# Substitutions in a minibinder against a PTS EIIA type-4 domain-containing protein

The target was a PTS EIIA type-4 domain-containing protein from Bacillota.

Target sequence: MVGILVTTHGMMAAGVIDSGAMIVGKQIHVEHISLTDTGIENYIQRLTKLLHNMRTDYKELLILCDLKSGTPYNECFRYILQHGCDNEIKLIAGLNLPMYLETVLASRDMSLEDLSLVAEKSGKLNIELLVL

Starting binder sequence: HLSDKEKEEILDRVFDAFVRTYNELADVMTDEEKKEAIEKLRKIALAMEDLDFEEVDKVLDEFGEAMKKSSHEKVREKVAEAVVDMKEILNNN

The predicted pose of the binder on its target:
């Protein structure tokens, strides 16, 4: 089972998880952490501790974050590089609810490599303008 | 006369700038060039643990030199500009 971390600016992470729970129920393998007004140093300390703890419970992690090149993205990227764990942790930016839903449902039965591709595809595929 | 916290903030800004440059160029970089950029990012991330400004400065020069060989004009131009900018962050704090 792949562990899932959702990390965003502000309360988006908690909101996506709450919305997901309404649709597919609560998921025990999902954690979240938000960059808040407490600042970047506090966020990095909490992120590092959370990732360490999750890696004791899950051999593989998929991280979903809001903005490419934003602080959550950059700090997760830095963590992966510093710990040489790019074969055990993958990172996706551009989180949306379809990406989250597909990720949590498929994470039970897929390898990290396959899950990351499916999650990215689901996120992109479900962005569509209604043409009348 | 920089505190450890101030050094960390400067190095964070350099790392952030490098990541931004990588993400801007990844679609036009070769696989070899992406591997080179990731290796340089890794070296910077490790040097940041020791607040090693000299190692970061050296890695930035190595990245600039390596990307001069790129067949893609955008890679050559953007990396040269980014290395100058990141070295200014590192040295002018």
């Amino acid at each position: 089972m792949v562990g899932i971390l959702v990390t965003t600016h502000g309360m988006m992470a908690a909101g996506v998880i709450d919305s997901g729970a309404m649709i597919v129920g609560k998921q025990i393998h999902v954690e979240h952490i938000s960059l808040t007004d407490t600042g970047i140093e506090n966020y990095i300390q909490r992120l590092t501790k959370l990732l360490h703890n999750m890696r004791t419970d899950y051999k593989e992690l998929l991280i979903l974050c809001d903005l490419k090149s934003g602080t959550p993205y950059n700090e997760c990227f830095r963590y992966i590089l510093q710990h040489g764990c790019d074969n055990e942790i993958k990172l996706i930016a551009g989180l949306n609810l379809p990406m989250y839903l597909e990720t949590v449902l498929a994470s039970r039965d897929m390898s990290l490599e396959d899950l990351s591709l499916v999650a990215e595809k689901s996120g992109k595929l479900n962005i569509e303008l209604l043409v009348l | 006369h920089l505190s450890d916290k101030e050094k960390e903030e400067i190095l964070d800004r350099v790392f952030d700038a490098f990541v931004r440059t990588y993400n801007e160029l990844a679609d036009v970089m070769t696989d070899e060039e992406k591997k080179e950029a990731i290796e340089k990012l890794r070296k910077i991330a490790l040097a940041m643990e020791d607040l090693d400004f000299e190692e970061v400065d050296k890695v930035l020069d190595e990245f600039g030199e390596a990307m001069k060989k790129s067949s893609h004009e955008k890679v050559r131009e953007k990396v040269a500009e980014a290395v100058v900018d990141m070295k200014e962050i590192l040295n002018n704090n």

All structures and outcomes here were computed predictions, judged at the binding interface, rather than measurements.

## Trial 1: D12V

Our model estimated that D12V boosted binding. In the binder's first helix, Asp12 had formed a salt bridge with target Arg78 but lay near the negative target Glu75. Valine only grazed these residues and target Ile44, while binder Lys5 and Asp16 gained packing. Relief of repulsion may have outweighed the lost salt bridge. This variant became the parent sequence.

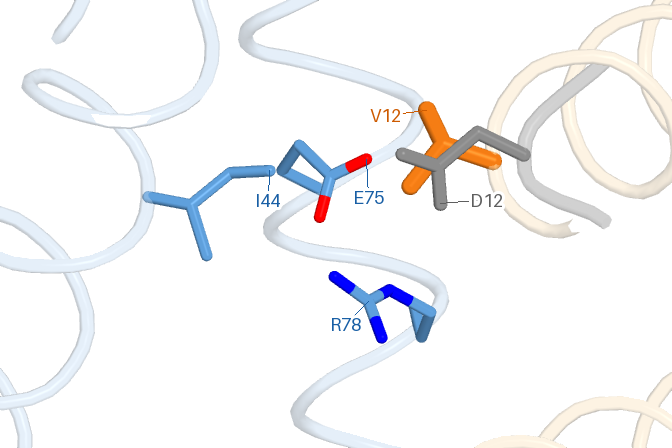
D12V, with the old side chain in gray, the new one in orange, and target Ile44, Glu75 and Arg78 in blue. Each close-up shows one of several predicted models, with close polar atoms joined by dashes; the text follows the consensus of the predictions, so the two can differ.

## Trial 2: N91H

Per the model, N91H probably did not alter affinity. Neither side chain at this position in the binder's fourth helix made lasting target contact, and the substitution was not kept.

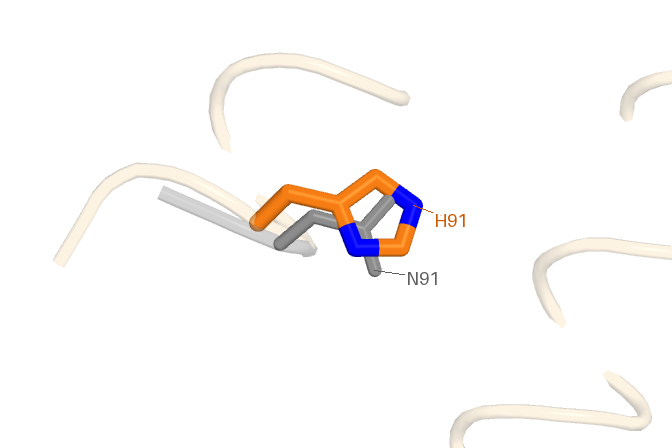
N91H, with no target residue near enough to draw.

## Trial 3: E49L

For E49L, the predicted call was far worse. Glu49, in the binder's second helix, had rested against target Gln82. With leucine, the binder could not be placed reliably, so a preference for a polar neighbor beside that glutamine was only an inference.

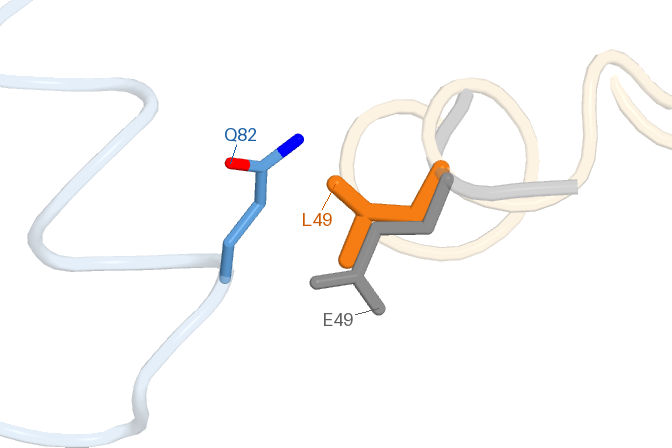
E49L overlaid on the parent's pose, beside target Gln82.

## Trial 4: A45D

Our model estimated that A45D greatly diminished binding. Ala45, in the binder's second helix, had made a backbone hydrogen bond to target Gln82. Aspartate also bonded to that glutamine and added a salt bridge to target Arg78. However, binder Val19 lost its packing against target Tyr73, as did binder Glu49 against target Gln82. The larger side chain may have disturbed the surrounding fit.

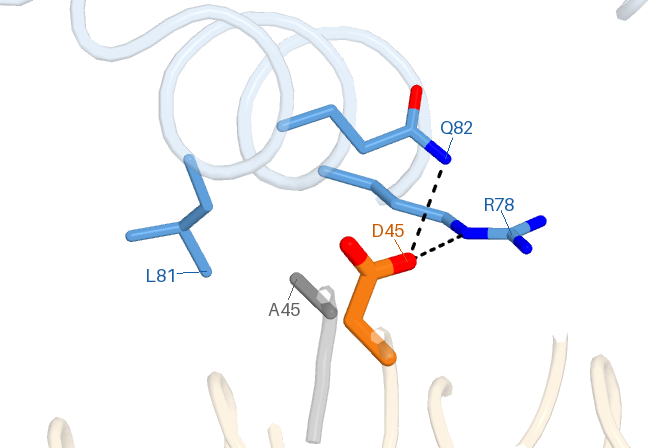
A45D with target Arg78, Leu81 and Gln82.

## Trial 5: V19E

Per the model, V19E probably lowered affinity sharply. Val19, in the binder's first helix, had nestled against target Tyr73, Asn74 and Phe77. Glutamate kept these neighbors and added a hydrogen bond to target Ser69, but shielding a charge from water beside two aromatic rings likely cost more than the bond returned.

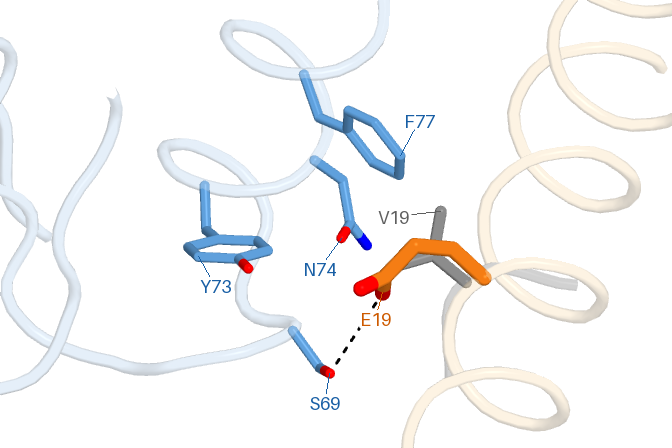
V19E with target Ser69, Tyr73, Asn74 and Phe77.

## Trial 6: M48Y

For M48Y, the predicted call was worse. Both side chains lay against target Arg78 from the binder's second helix, but with tyrosine, binder Glu49 lost its packing against target Gln82. A rigid ring may have fitted less easily than flexible methionine.

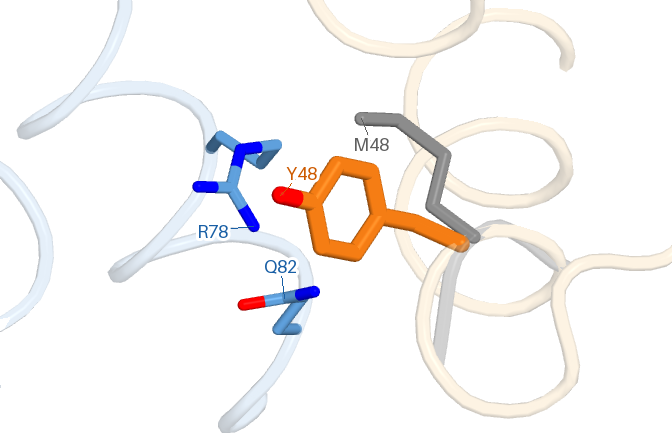
M48Y with target Arg78 and Gln82.

## Trial 7: V12R+L41A+K78R

Our model estimated that V12R+L41A+K78R boosted binding. Binder Arg12 packed against target Ile40, whereas valine had made only glancing contacts. In the second helix, binder Leu41 had met target Phe77, while alanine merely brushed target Leu81. Binder position 78, in the fourth helix, made no lasting contact either way, and binder Asp16 lost its packing against target Asn74. Arginine's reach at position 12 may have helped, but no substitution was tested alone. All three entered the parent sequence.

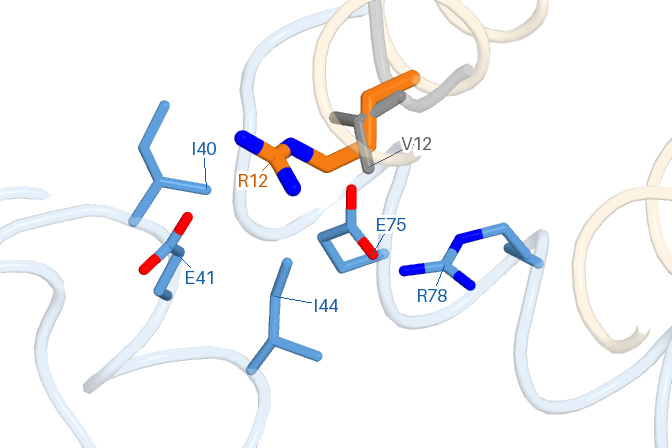
V12R with target Ile40, Glu41, Ile44, Glu75 and Arg78.

## Trial 8: R12Y+R20Y+N23S

Per the model, R12Y+R20Y+N23S probably lowered affinity greatly. Along the binder's first helix, Tyr12 traded target Ile40 for target Ile44 and Arg78, and position 20 still only skimmed target Ser69. Binder Ser23 kept asparagine's contacts with target Lys68 and Ser69 but lost the hydrogen bond to target Tyr73. Either that loss or the ring at position 12 could have contributed.

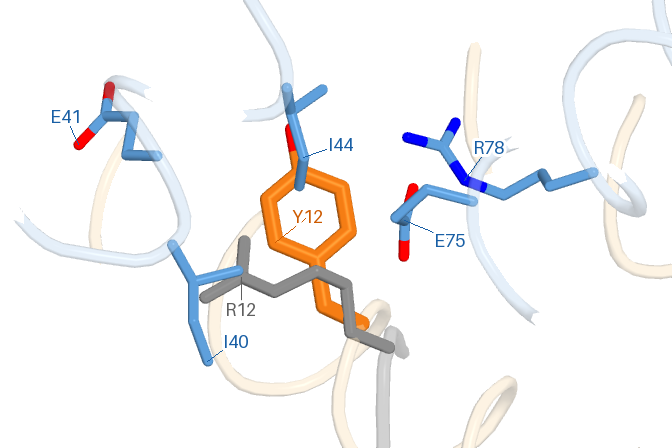
R12Y with target Ile40, Ile44 and Arg78.

## Trial 9: F15S+R42D+A45Y

For F15S+R42D+A45Y, the predicted call was far worse. Phe15, in the binder's first helix, had packed against target Arg78 and Leu81, and binder Arg42 and Ala45 also met that leucine. No dependable complex emerged for the variant. Losing the phenyl ring and crowding position 45 were both plausible causes.

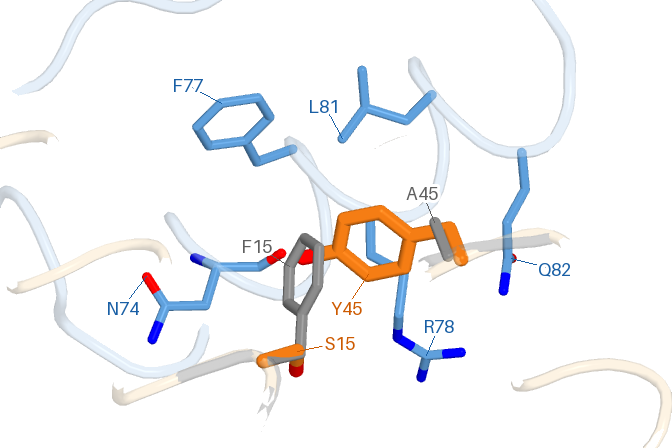
A45Y and F15S overlaid on the parent's pose, with target Phe77, Arg78, Leu81 and Gln82.

## Trial 10: F15L+D16E+R20E

Our model estimated that F15L+D16E+R20E strongly diminished binding. Binder Leu15 retained target Arg78 but lost target Leu81. Binder Glu16 touched target Asn74 without aspartate's hydrogen bond, and position 20 remained marginal. Although binder Ala41 gained packing against target Leu81, binder Val19 lost it against target Tyr73 and Asn74. Together, the substitutions seemed to loosen the first helix's fit.

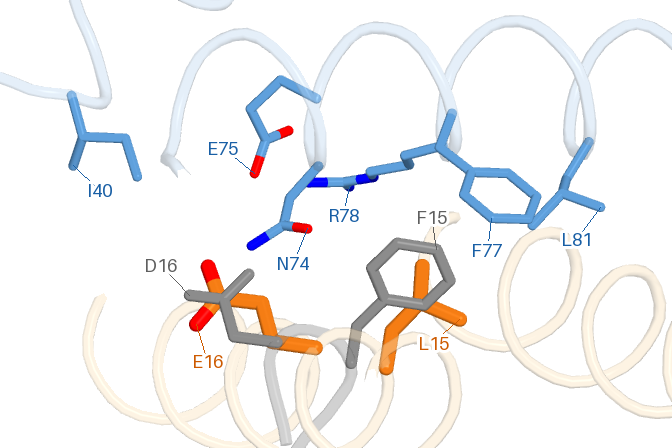
F15L and D16E with target Asn74, Glu75, Arg78 and Leu81.

## Trial 11: D16T

Per the model, D16T probably lowered affinity. Binder Asp16 had hydrogen-bonded to target Asn74, which threonine scarcely reached. Removing the negative charge near target Glu75 apparently did not compensate for losing that bond.

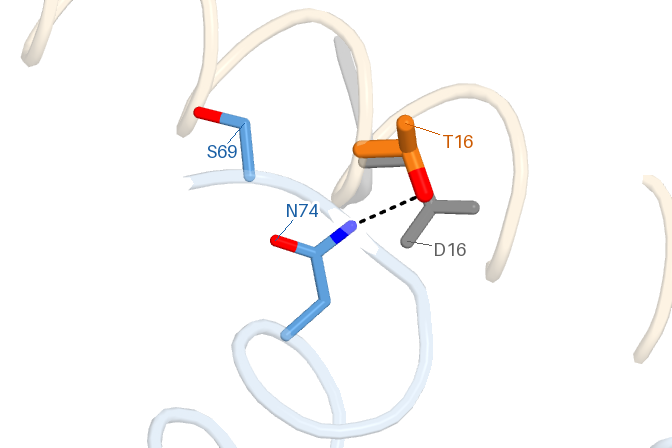
D16T with target Ser69 and Asn74.

## Trial 12: D16E+R42V+E49S

For D16E+R42V+E49S, the predicted call was far worse. Binder Glu16 again lacked the hydrogen bond to target Asn74 while staying near target Glu75. Binder Val42 preserved contact with target Leu81, and binder Ser49 replaced packing against target Gln82 with a hydrogen bond. Position 16 was a reasonable suspect, though its effect was not isolated.

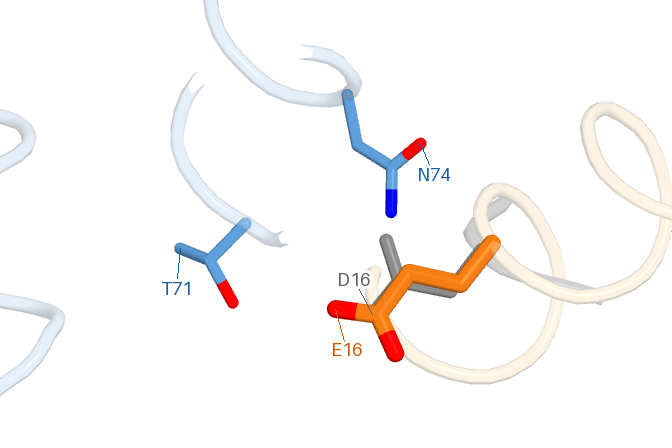
D16E with target Thr71 and Asn74.

## Trial 13: R12W

Our model estimated that R12W greatly diminished binding. Binder Trp12 kept arginine's contact with target Ile40 and added target Glu41 and Ile44, so packing alone did not explain the result. A flexible, positive side chain may have suited this partly acidic patch better than a bulky ring.

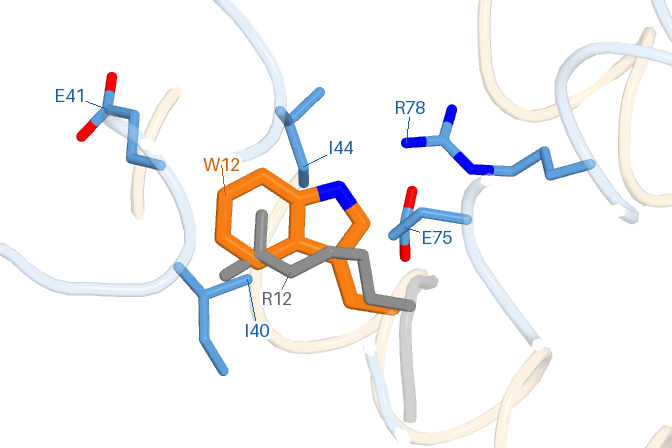
R12W with target Ile40, Glu41, Ile44 and Glu75.

## Trial 14: H1S+D16N+K58E

Per the model, H1S+D16N+K58E probably left affinity about the same. Binder positions 1, in a loop, and 58, in the third helix, made no lasting target contact. Binder Asn16 preserved the hydrogen bond to target Asn74 and packed against it, suggesting that this bond mattered more than charge. The parent sequence was retained.

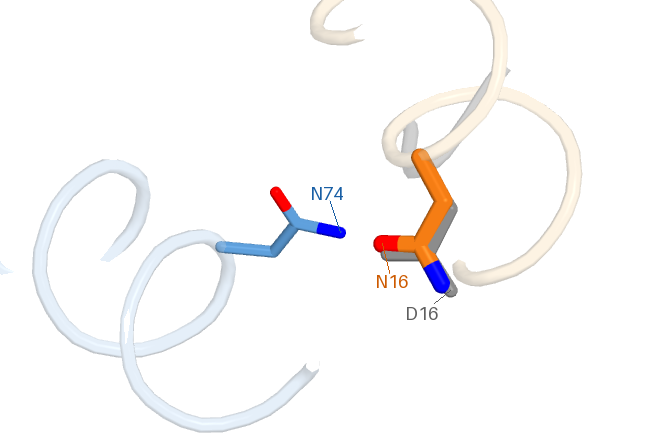
D16N with target Asn74.

## Trial 15: A45Y

For A45Y, the predicted call was far worse. Binder Ala45 had fitted against target Leu81 while making its backbone hydrogen bond to target Gln82. Tyrosine alone was enough to leave the binder's placement uncertain. Together with A45D, this suggested there was little spare room.

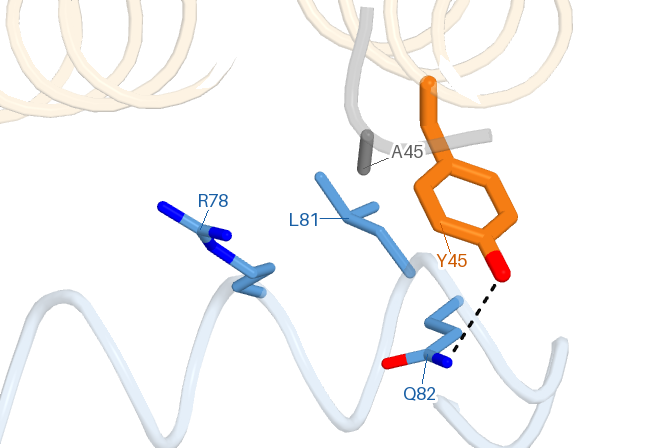
A45Y with target Arg78, Leu81 and Gln82.

## Trial 16: R42K

Our model estimated that R42K did not appreciably change binding. From the binder's second helix, both long, positive side chains leaned on target Leu81, probably through their hydrocarbon portions. The parent sequence kept arginine.

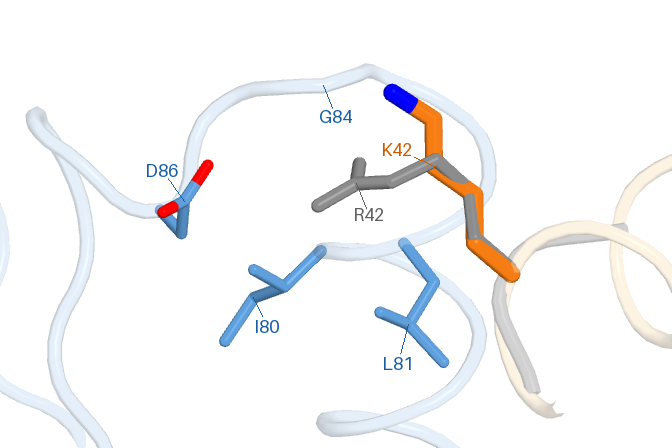
R42K with target Ile80, Leu81, Gly84 and Asp86.

## Trial 17: R12K+F15N+D16G

Per the model, R12K+F15N+D16G probably lowered affinity severely. These three binder positions had engaged target Ile40, Asn74, Arg78 and Leu81, and the variant gave no trustworthy arrangement to compare. Losing the phenyl ring and the hydrogen-bonding aspartate may both have mattered, and glycine can also destabilize a helix.

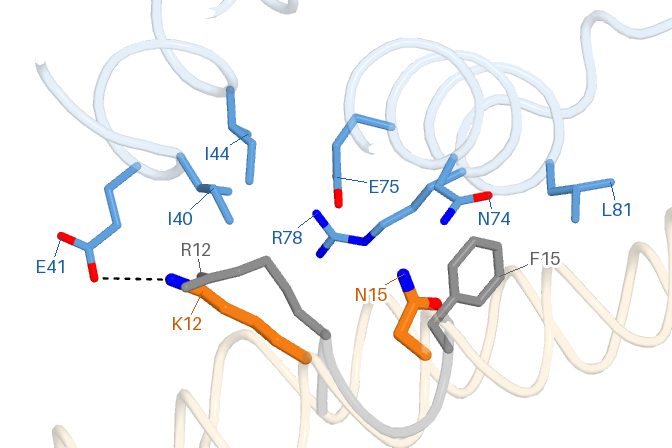
F15N and R12K with target Ile40, Asn74, Arg78 and Leu81.

## Trial 18: K5E

For K5E, the predicted call was no real difference. Lys5, early in the binder's first helix, had formed a salt bridge with target Glu41, which the new glutamate hardly touched. That bridge apparently contributed little, and the substitution was not kept.

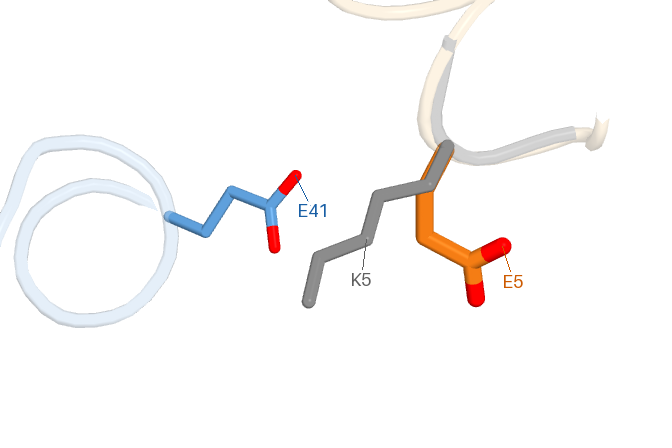
K5E with target Glu41.

## The final design and what the predictions favor

The best design came from trial 7 and carried D12R+L41A+K78R relative to the start. It was predicted to bind far better than the starting design, with a confidently modelled interface.

Final binder sequence: HLSDKEKEEILRRVFDAFVRTYNELADVMTDEEKKEAIEKARKIALAMEDLDFEEVDKVLDEFGEAMKKSSHEKVRERVAEAVVDMKEILNNN

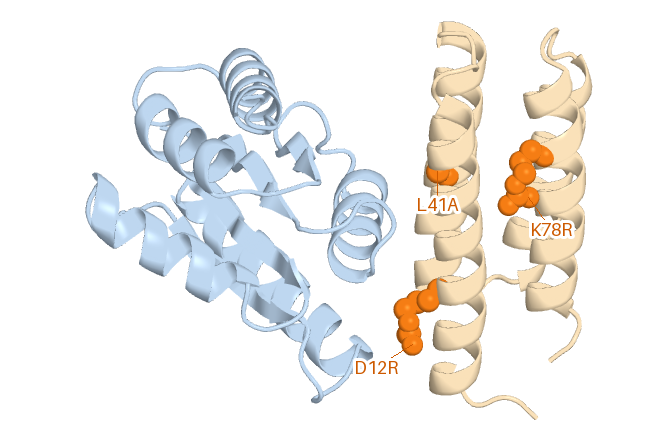
The final complex, with the target in pale blue, the binder in pale orange, and side chains differing from the start as orange spheres.

The predictions favored a nonpolar center, with binder Phe15 against target Arg78 and Leu81, and binder Val19 against target Tyr73 and Phe77. Phe15, however, was only ever changed alongside other residues. On the binder's second helix, they favored small Ala45, flexible Met48, Glu49 beside target Gln82, and either arginine or lysine at position 42.

Around that center, they favored aspartate or asparagine at binder position 16, hydrogen-bonded to target Asn74. Combined substitutions gave more tentative support to binder Arg12 against target Ile40, and to binder Asn23 bonded to target Ser69 and Tyr73.

The binder changes to avoid were a negative charge at 19, larger residues at 45, bulky rings at 12 or 48, leucine at 49, and loss of the hydrogen bond at 16. Extra contacts alone did not ensure better predicted binding.